The target is an adenylyltransferase AadA C-terminal domain-containing protein from Bacillota, possibly just one domain of it. Its binding site spans two loops and neighboring helices, mixing hydrophobic and charged residues.

Target sequence: MGNIPKDGYQLKKFGITQKIEDVCYAVDWNILINNMRDNLNTYWLGWWSDCKRFPSISSIVLLFSLRMVEWGVLGVSRLYYTFKQNDITSKVGAGEYALRVVPQRWHKIINESMRLRNGNKKSFYKSVFKRRKDALAYIEFMIQKCNNLFQ

Starting minibinder, 67 residues: MSEESRRRIRRFLRKLSRMSPEDIREYETSLIPQDLQPPGHRNVFRQIAKLPDSEVREAVKAFADLV

In silico complex, binder last:
């Protein structure tokens, strides 16, 4: 097999078509971080607002879906990890980091959000309404904590 | 672009290739923003996110080698 356009060949085997010169320029880290801040303050804040509005499809999905609790709680935690550590991590890694850096009052919802990935079968919550309330409060807290890093 | 920024992005892509396919798909917009130049990085990552789980990690590794 020829290696003349090796870089283009490696992506072509997955059916991905892109000109090599379009991918040979890496991105500035500061631009990447600013786009993640925009994502936090548009997508995540908007999603939080939709989930908070009751009744709505988003609020009902968050009430009954541990997957959506996990996505919201650990999603904003991954952003905080990246802003603070200049690195990326897995969802569980972000949750573990958050447990070390946020007040204890948030630990229950963080542990609940990691529960399935940690093999815990039983919810730490007796009420899905309380779980939803804690998830929304944590997400708001973490959005503010992230933004405070850039003041 | 500085060589330091290129090395950092390449390192992050390699680290990402060792994560689960679910974690990889969720990093699409937070790692390779749409308005960065060249725009090919975002297009490549969007296509990687559509691959079967068995191929996603290898594709990210190949993309890291291009950066």
């Amino acid at each position: 097999m020829g290696n003349i356009p090796k870089d283009g060949y490696q992506l072509k085997k997955f059916g991905i078509t892109q000109k090599i010169e379009d991918v040979c320029y890496a991105v500035d880290w500061n631009i990447l971080i600013n786009n993640m801040r925009d994502n936090l303050n548009t997508y995540w804040l908007g999603w939080w607002s939709d989930c908070k509005r009751f009744p709505s499809i988003s609020s009902i999905v968050l009430l009954f879906s541990l997957r959506m609790v996990e996505w919201g709680v650990l999603g904003v935690s991954r952003l905080y990890y990246t802003f603070k550590q200049n690195d990326i991590t897995s969802k569980v890694g972000a949750g573990e980091y958050a447990l070390r850096v946020v007040p204890q009052r948030w630990h229950k919802i963080i542990n609940e959000s990691m529960r399935l990935r940690n093999g815990n079968k039983k919810s730490f919550y007796k009420s899905v309404f309380k779980r939803r309330k804690d998830a929304l409060a944590y997400i708001e807290f973490m959005i503010q904590k992230c933004n405070n890093l850039f003041q | 672009m500085s060589e330091e920024s290129r090395r950092r992005i390449r390192r992050f892509l390699r680290k990402l290739s060792r994560m689960s396919p679910e974690d990889i798909r969720e990093y699409e917009t937070s790692l390779i923003p749409q308005d960065l130049q060249p725009p090919g990085h975002r297009n490549v990552f969007r296509q990687i996110a559509k691959l079967p789980d068995s191929e996603v990690r290898e594709a990210v590794k190949a993309f890291a080698d291009l950066v």

Nothing here is measured: all structures and outcomes are computed predictions. Each step is compared with the baseline, the best design so far.

## Step 1: Y27W and I32M

Problem: Binder Y27, in helix 2, rests on target I88; binder I32, in helix 3, grazes target L32. True or false: Y27W with I32M would outperform the starting design.

Solution: False; they are predicted to tie, and neither substitution is kept. The tryptophan meets target R78 and the methionine target M36, apparently exchanging contacts without net benefit.

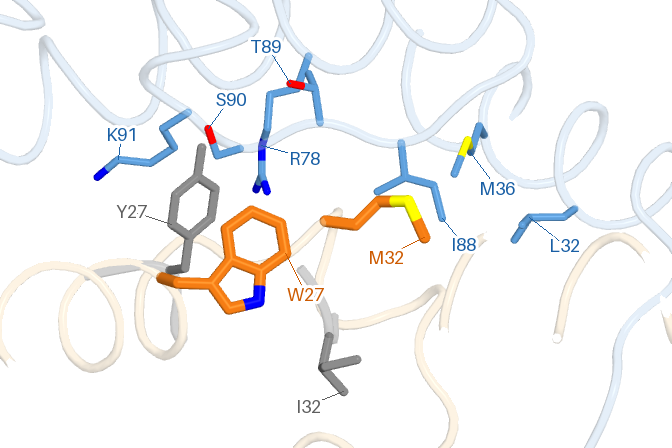
Y27W and I32M near target L32, M36, R78 and I88, with old side chains gray, new ones orange and target residues blue. Here and below, any dashes link polar atoms that lie close in one sampled model; a bond that most other predictions lack is treated as absent in the text.

## Step 2: D35E

Problem: Binder D35, in helix 3, brushes target N35. What would you expect from D35E?

Solution: Expect stronger predicted binding; D35E joins the baseline. Glutamate carries the same charge farther out but makes no steady target contact here, so the contacts leave the gain unexplained.

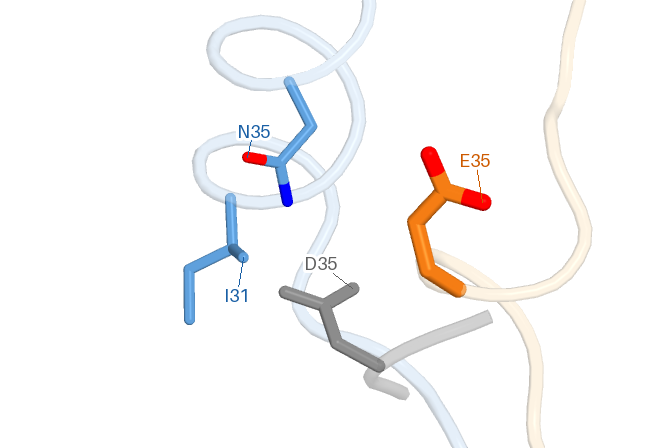
D35E beside target I31 and N35.

## Step 3: Q37M

Problem: Binder loop residue Q37 has no lasting target contact. Is Q37M a help, a hindrance or neither?

Solution: A large predicted help, carried forward. The methionine's backbone hydrogen-bonds to target Y25. The binder shifts, pairing its M1 backbone with that of target V23, while binder F12 loses some packing. The side chain may act indirectly, by shaping the loop.

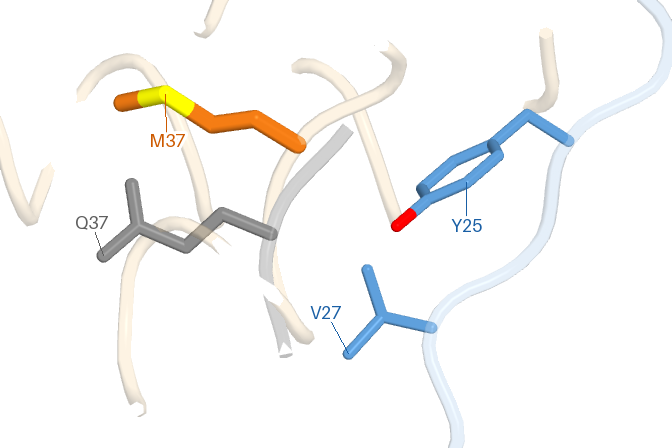
Q37M beside target Y25 and V27.

## Step 4: E22R and Q47K

Problem: Binder E22, in helix 2, forms salt bridges with target R67 and R117; binder Q47, in helix 4, touches target I16. True or false: E22R with Q47K would beat the baseline.

Solution: False; predicted binding is far weaker. The lysine still touches target I16, but the arginine puts positive charge beside target R117, and the binder moves. Repulsion is plausible, though neither substitution is tested alone.

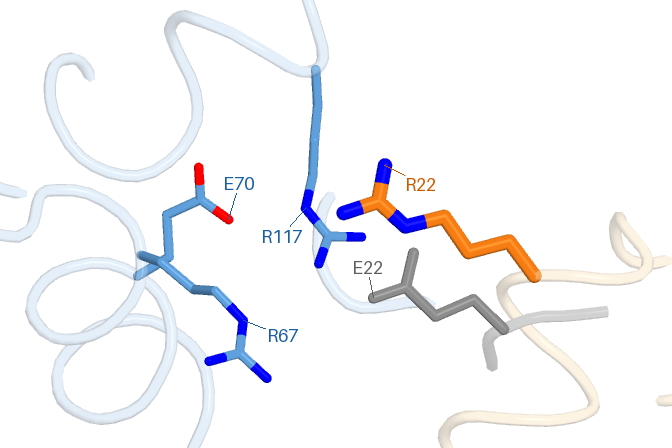
E22R among target R67, E70 and R117.

## Step 5: E22R and L31A

Problem: Binder E22 pairs with the target arginines, while binder L31, in helix 3, lies against target M36 and N39. What would you expect from E22R with L31A?

Solution: Expect weaker predicted binding. The arginine pairs with target E70 but sits near target R67 and R117, and alanine loses the leucine's packing. Either change could be responsible.

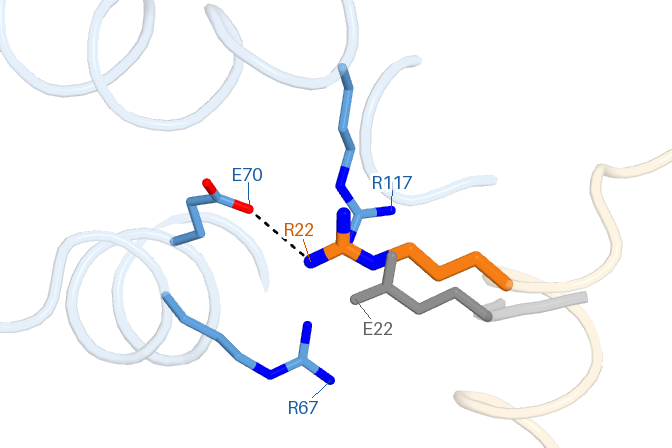
E22R with target R67, E70 and R117.

## Step 6: L66E

Problem: Binder L66, in helix 5, touches target L11. What is your verdict on L66E: help, hindrance or neither?

Solution: Neither, by prediction, so the baseline stands. Glutamate contacts target G8, Q10 and L11, hydrogen-bonding to the backbone of the latter two. Those bonds may just offset the cost of partly removing a charge from water.

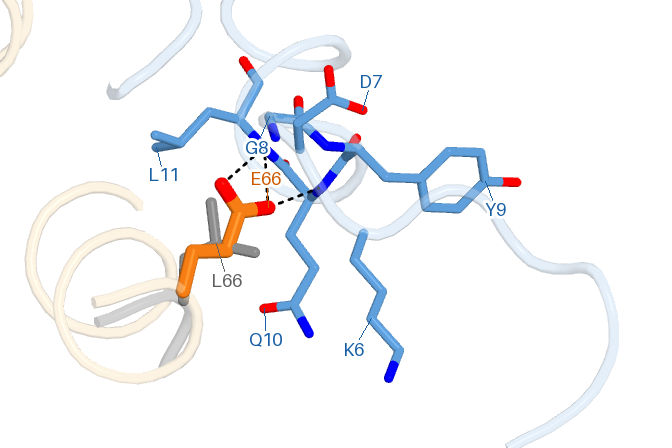
L66E beside target G8, Q10 and L11.

## Step 7: P38L

Problem: Binder loop residue P38 leans on target Y25. True or false: P38L would outperform the baseline.

Solution: False; it is predicted to underperform. Leucine still touches target Y25, but binder E35 and M37 lose their backbone hydrogen bonds to it. Proline's rigid ring probably holds the loop in position for them.

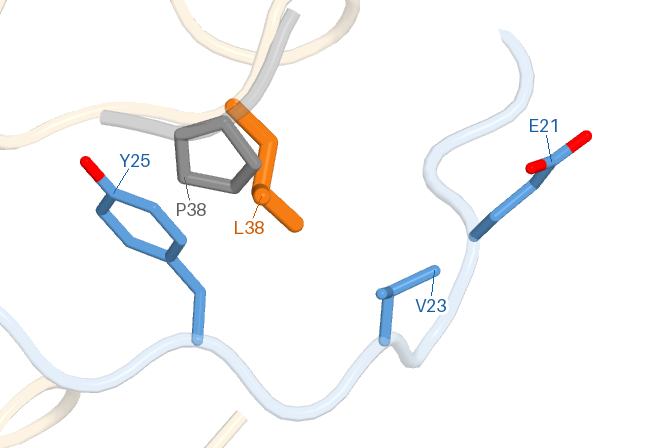
P38L near target E21, V23 and Y25.

## Step 8: L51M

Problem: Binder loop residue L51 sits against target F14. What should L51M do?

Solution: Expect much weaker modelled binding. Methionine also reaches target I16, but the binder shifts and its M1 loses backbone pairing with target V23. Compact, branched leucine may seat this patch better than a longer, flexible chain.

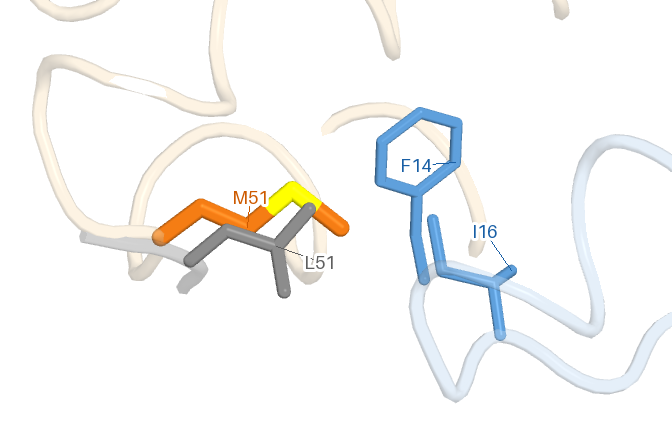
L51M beside target F14 and I16.

## Step 9: I48M and A59S

Problem: Binder I48, in helix 4, skims target L11 and I16; binder A59, in helix 5, touches target F14. Do I48M and A59S together help, hinder or do neither?

Solution: They hinder predicted binding greatly. Methionine contacts target I16 and serine target F14, but the binder repositions, losing packing at its L31 and I32. Altered shape or a hydroxyl in hydrophobic surroundings could contribute; the effects cannot be separated.

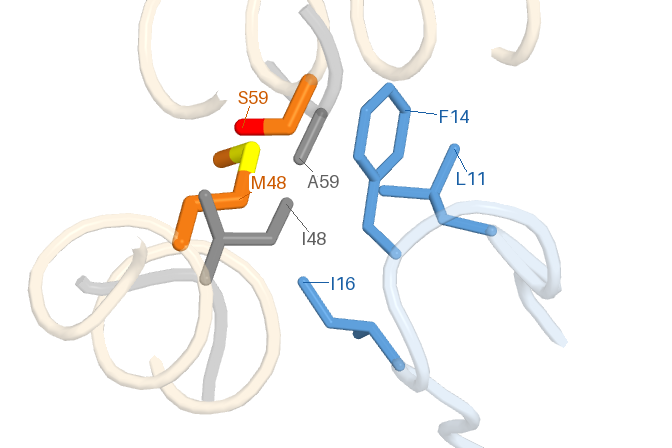
I48M and A59S near target L11, F14 and I16.

## Step 10: H41F

Problem: Binder H41, in helix 4, lightly touches target I20. True or false: H41F would improve on the baseline.

Solution: False; it is predicted to fall far short. Phenylalanine meets target V27 in a shifted pose, and binder M1 and S5 lose hydrogen bonds to the target backbone. Histidine's smaller, polar ring may suit this space better.

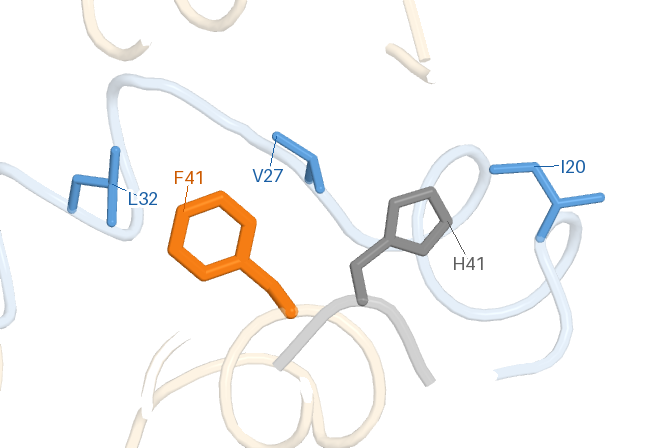
H41F with target I20, V27 and L32.

## Step 11: M19N

Problem: Binder loop residue M19 lies along target I88, T89 and S90. What would you expect from M19N?

Solution: Expect far weaker predicted binding. Asparagine only grazes target S90, the pose changes, and binder K15 loses packing against target D87 and I88. A short, polar side chain seems unable to cover this loop.

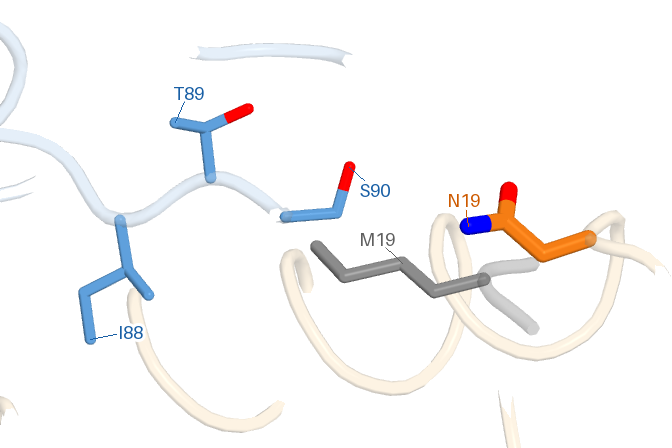
M19N beside target I88, T89 and S90.

## Step 12: S5T and L66E

Problem: Binder S5, in helix 1, hydrogen-bonds to the backbone of target V27; binder L66 touches target L11. Is S5T with L66E a help, a hindrance or neither?

Solution: A predicted help; both enter the baseline. Threonine keeps the hydrogen bond and adds packing against target A26 and V27, while glutamate bonds to the backbone of target Q10. Since L66E alone ties, threonine's extra methyl group probably matters, by itself or in combination.

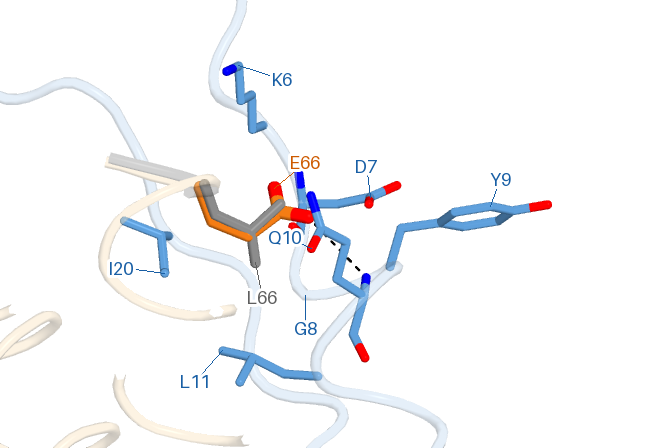
L66E near target G8, Q10 and L11.

## Step 13: L31H

Problem: Binder L31 contacts target M36 and N39. True or false: L31H would outperform the baseline.

Solution: False; computed binding is much weaker. Histidine retains target N39, but both it and binder I32 lose target M36. That methionine likely prefers an aliphatic partner to a polar ring.

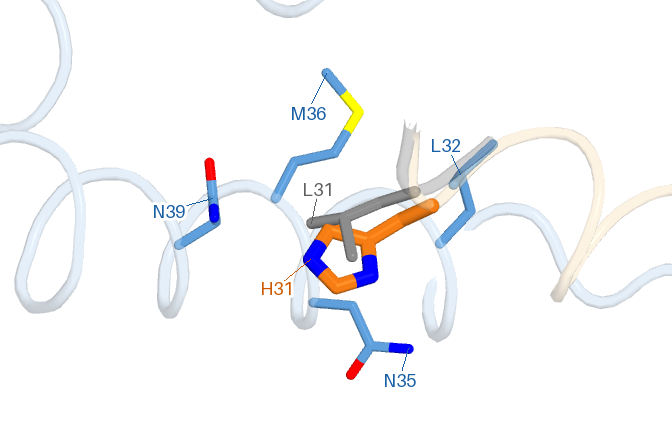
L31H facing target L32, N35, M36 and N39.

## Step 14: M1L

Problem: The binder's N-terminal M1 hydrogen-bonds through its backbone to target D22 and V23. What would you expect from M1L?

Solution: Expect weaker predicted binding. Both bonds survive, but binder T5 loses packing with target A26, and binder G40 its hydrogen bond to target Q18. The unchanged local contacts do not explain the decline.

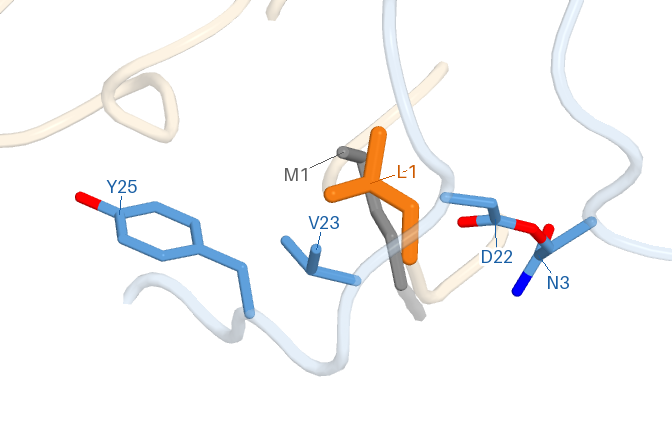
M1L near target D22, V23 and Y25.

## Step 15: E55Q

Problem: Binder loop residue E55 rests against target F14. Does E55Q help, hinder or do neither?

Solution: Neither, really: the prediction is about the same, and glutamate stays. Glutamine also touches target F14, suggesting that shape matters more than charge here.

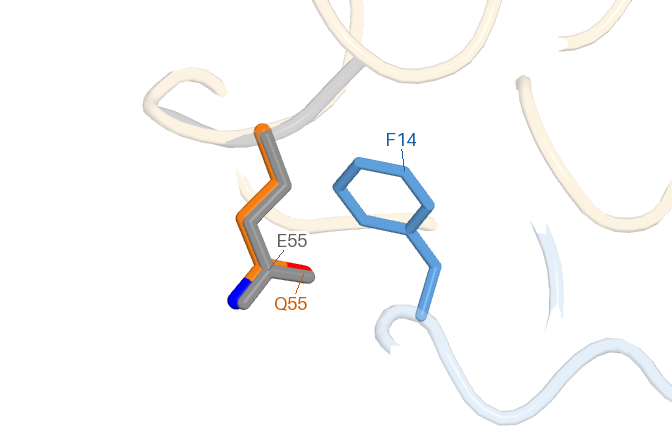
E55Q beside target F14.

## Step 16: H41F

Problem: With S5T and L66E in place, binder H41 sits against target I20. True or false: H41F would beat this baseline.

Solution: False; it again falls far behind in prediction. Phenylalanine merely brushes target V23, and the shifted binder loses the backbone bonds of its M1 and S2. Similar outcomes on two baselines suggest that an aromatic ring alone cannot replace histidine.

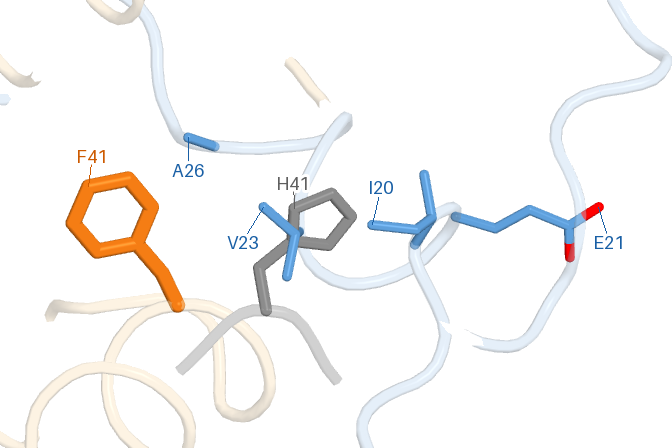
H41F among target I20, E21, V23 and A26.

## Step 17: A59W

Problem: Binder A59 touches target F14 with its methyl group. What should A59W do?

Solution: Expect much weaker modelled binding. Tryptophan reaches target F14 and I16, but the binder moves and loses its N-terminal backbone bonds. The bulky ring probably forces a different seating.

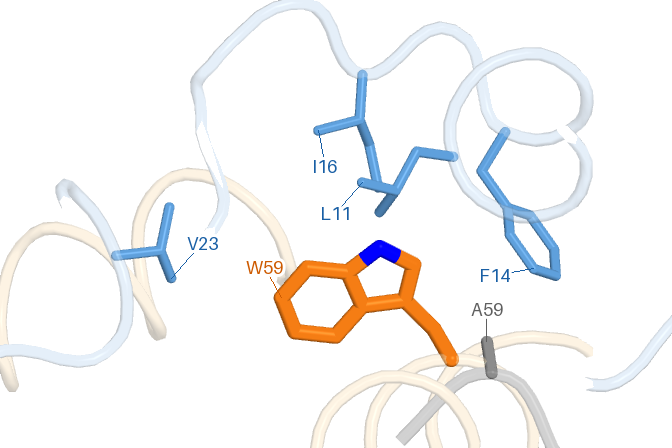
A59W near target L11, F14 and I16.

## Step 18: M19W

Problem: Binder M19 covers target I88, T89 and S90. What is your verdict on M19W: help, hindrance or neither?

Solution: A large predicted hindrance. Tryptophan touches the same residues, yet the pose changes and the binder's N-terminal backbone bonds disappear. Together with M19N, this suggests a need for a slender, flexible hydrophobic chain.

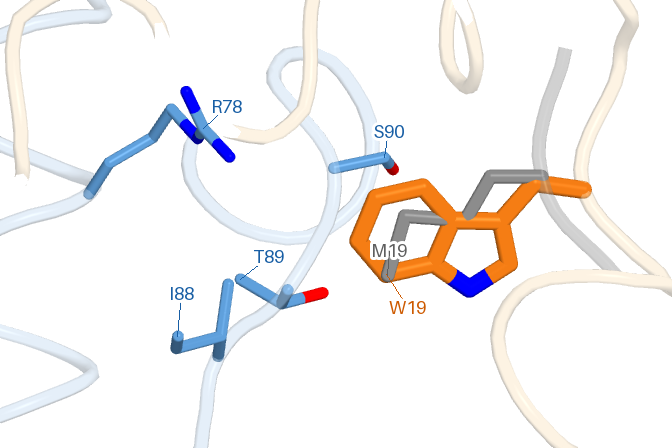
M19W with target R78, I88, T89 and S90.

## Step 19: M37V

Problem: The backbone of binder M37 hydrogen-bonds to target Y25. True or false: M37V would outperform the baseline.

Solution: False; predicted binding is far weaker. Valine makes no lasting contact, and the binder shifts, losing its N-terminal backbone bonds. Since methionine beats both glutamine and valine, the loop may need a side chain that is both nonpolar and unbranched.

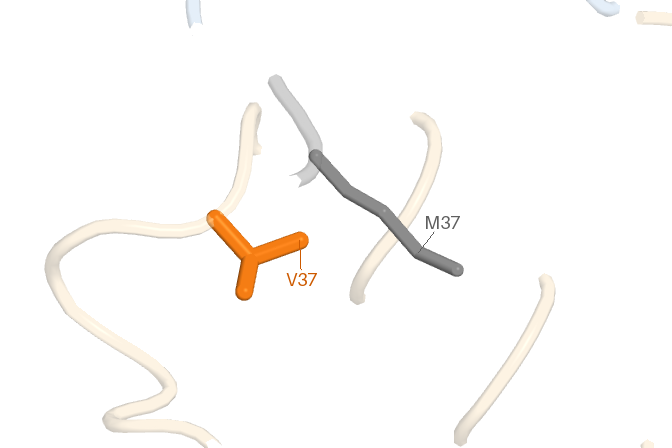
M37V, with the old binder laid onto the new pose and no target residue close enough to draw.

## The resulting design

The best design comes from step 12. It carries S5T, D35E, Q37M and L66E, has a confidently modelled interface, and is predicted to bind far better than the start.

Final sequence: MSEETRRRIRRFLRKLSRMSPEDIREYETSLIPQELMPPGHRNVFRQIAKLPDSEVREAVKAFADEV

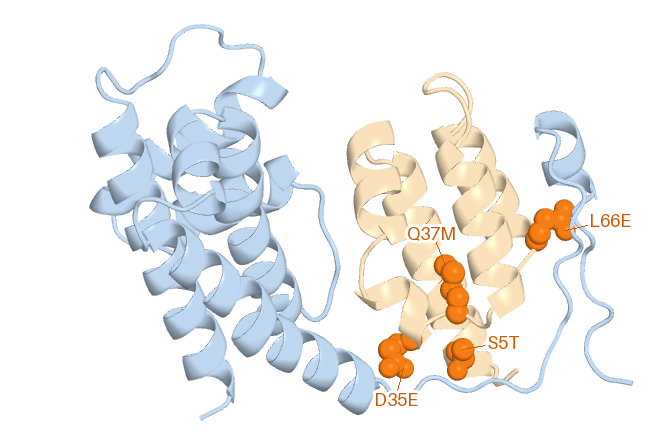
The final complex, with the target pale blue, the binder pale orange and the substituted side chains as orange spheres.

The predictions favor a binder whose backbone hydrogen-bonds along target D22 to Y25, using binder M1, S2, E35 and M37. Most large losses come with a shifted pose that breaks the N-terminal pairing. Around this region, the favored binder residues are methionine at 1 and 37, proline at 38, histidine at 41, glutamate at 35 and probably threonine at 5.

Elsewhere, they favor closely fitted hydrophobic side chains: binder M19 along target I88 to S90, binder L31 against target M36, and binder L51 and a small A59 around target F14. Acidic binder E22, D23 and E26 complement the basic patch of target R67, K91 and R117, while binder R11 and K15 pair with target D87. Binder positions 55 and 66 tolerate the charge changes tried.

The predictions argue against large rings at binder positions 19 and 59, phenylalanine at 41, polar replacements at 19 and 31, valine at 37 and probably positive charge at 22. An added local contact is a poor trade when it displaces the rest of the interface.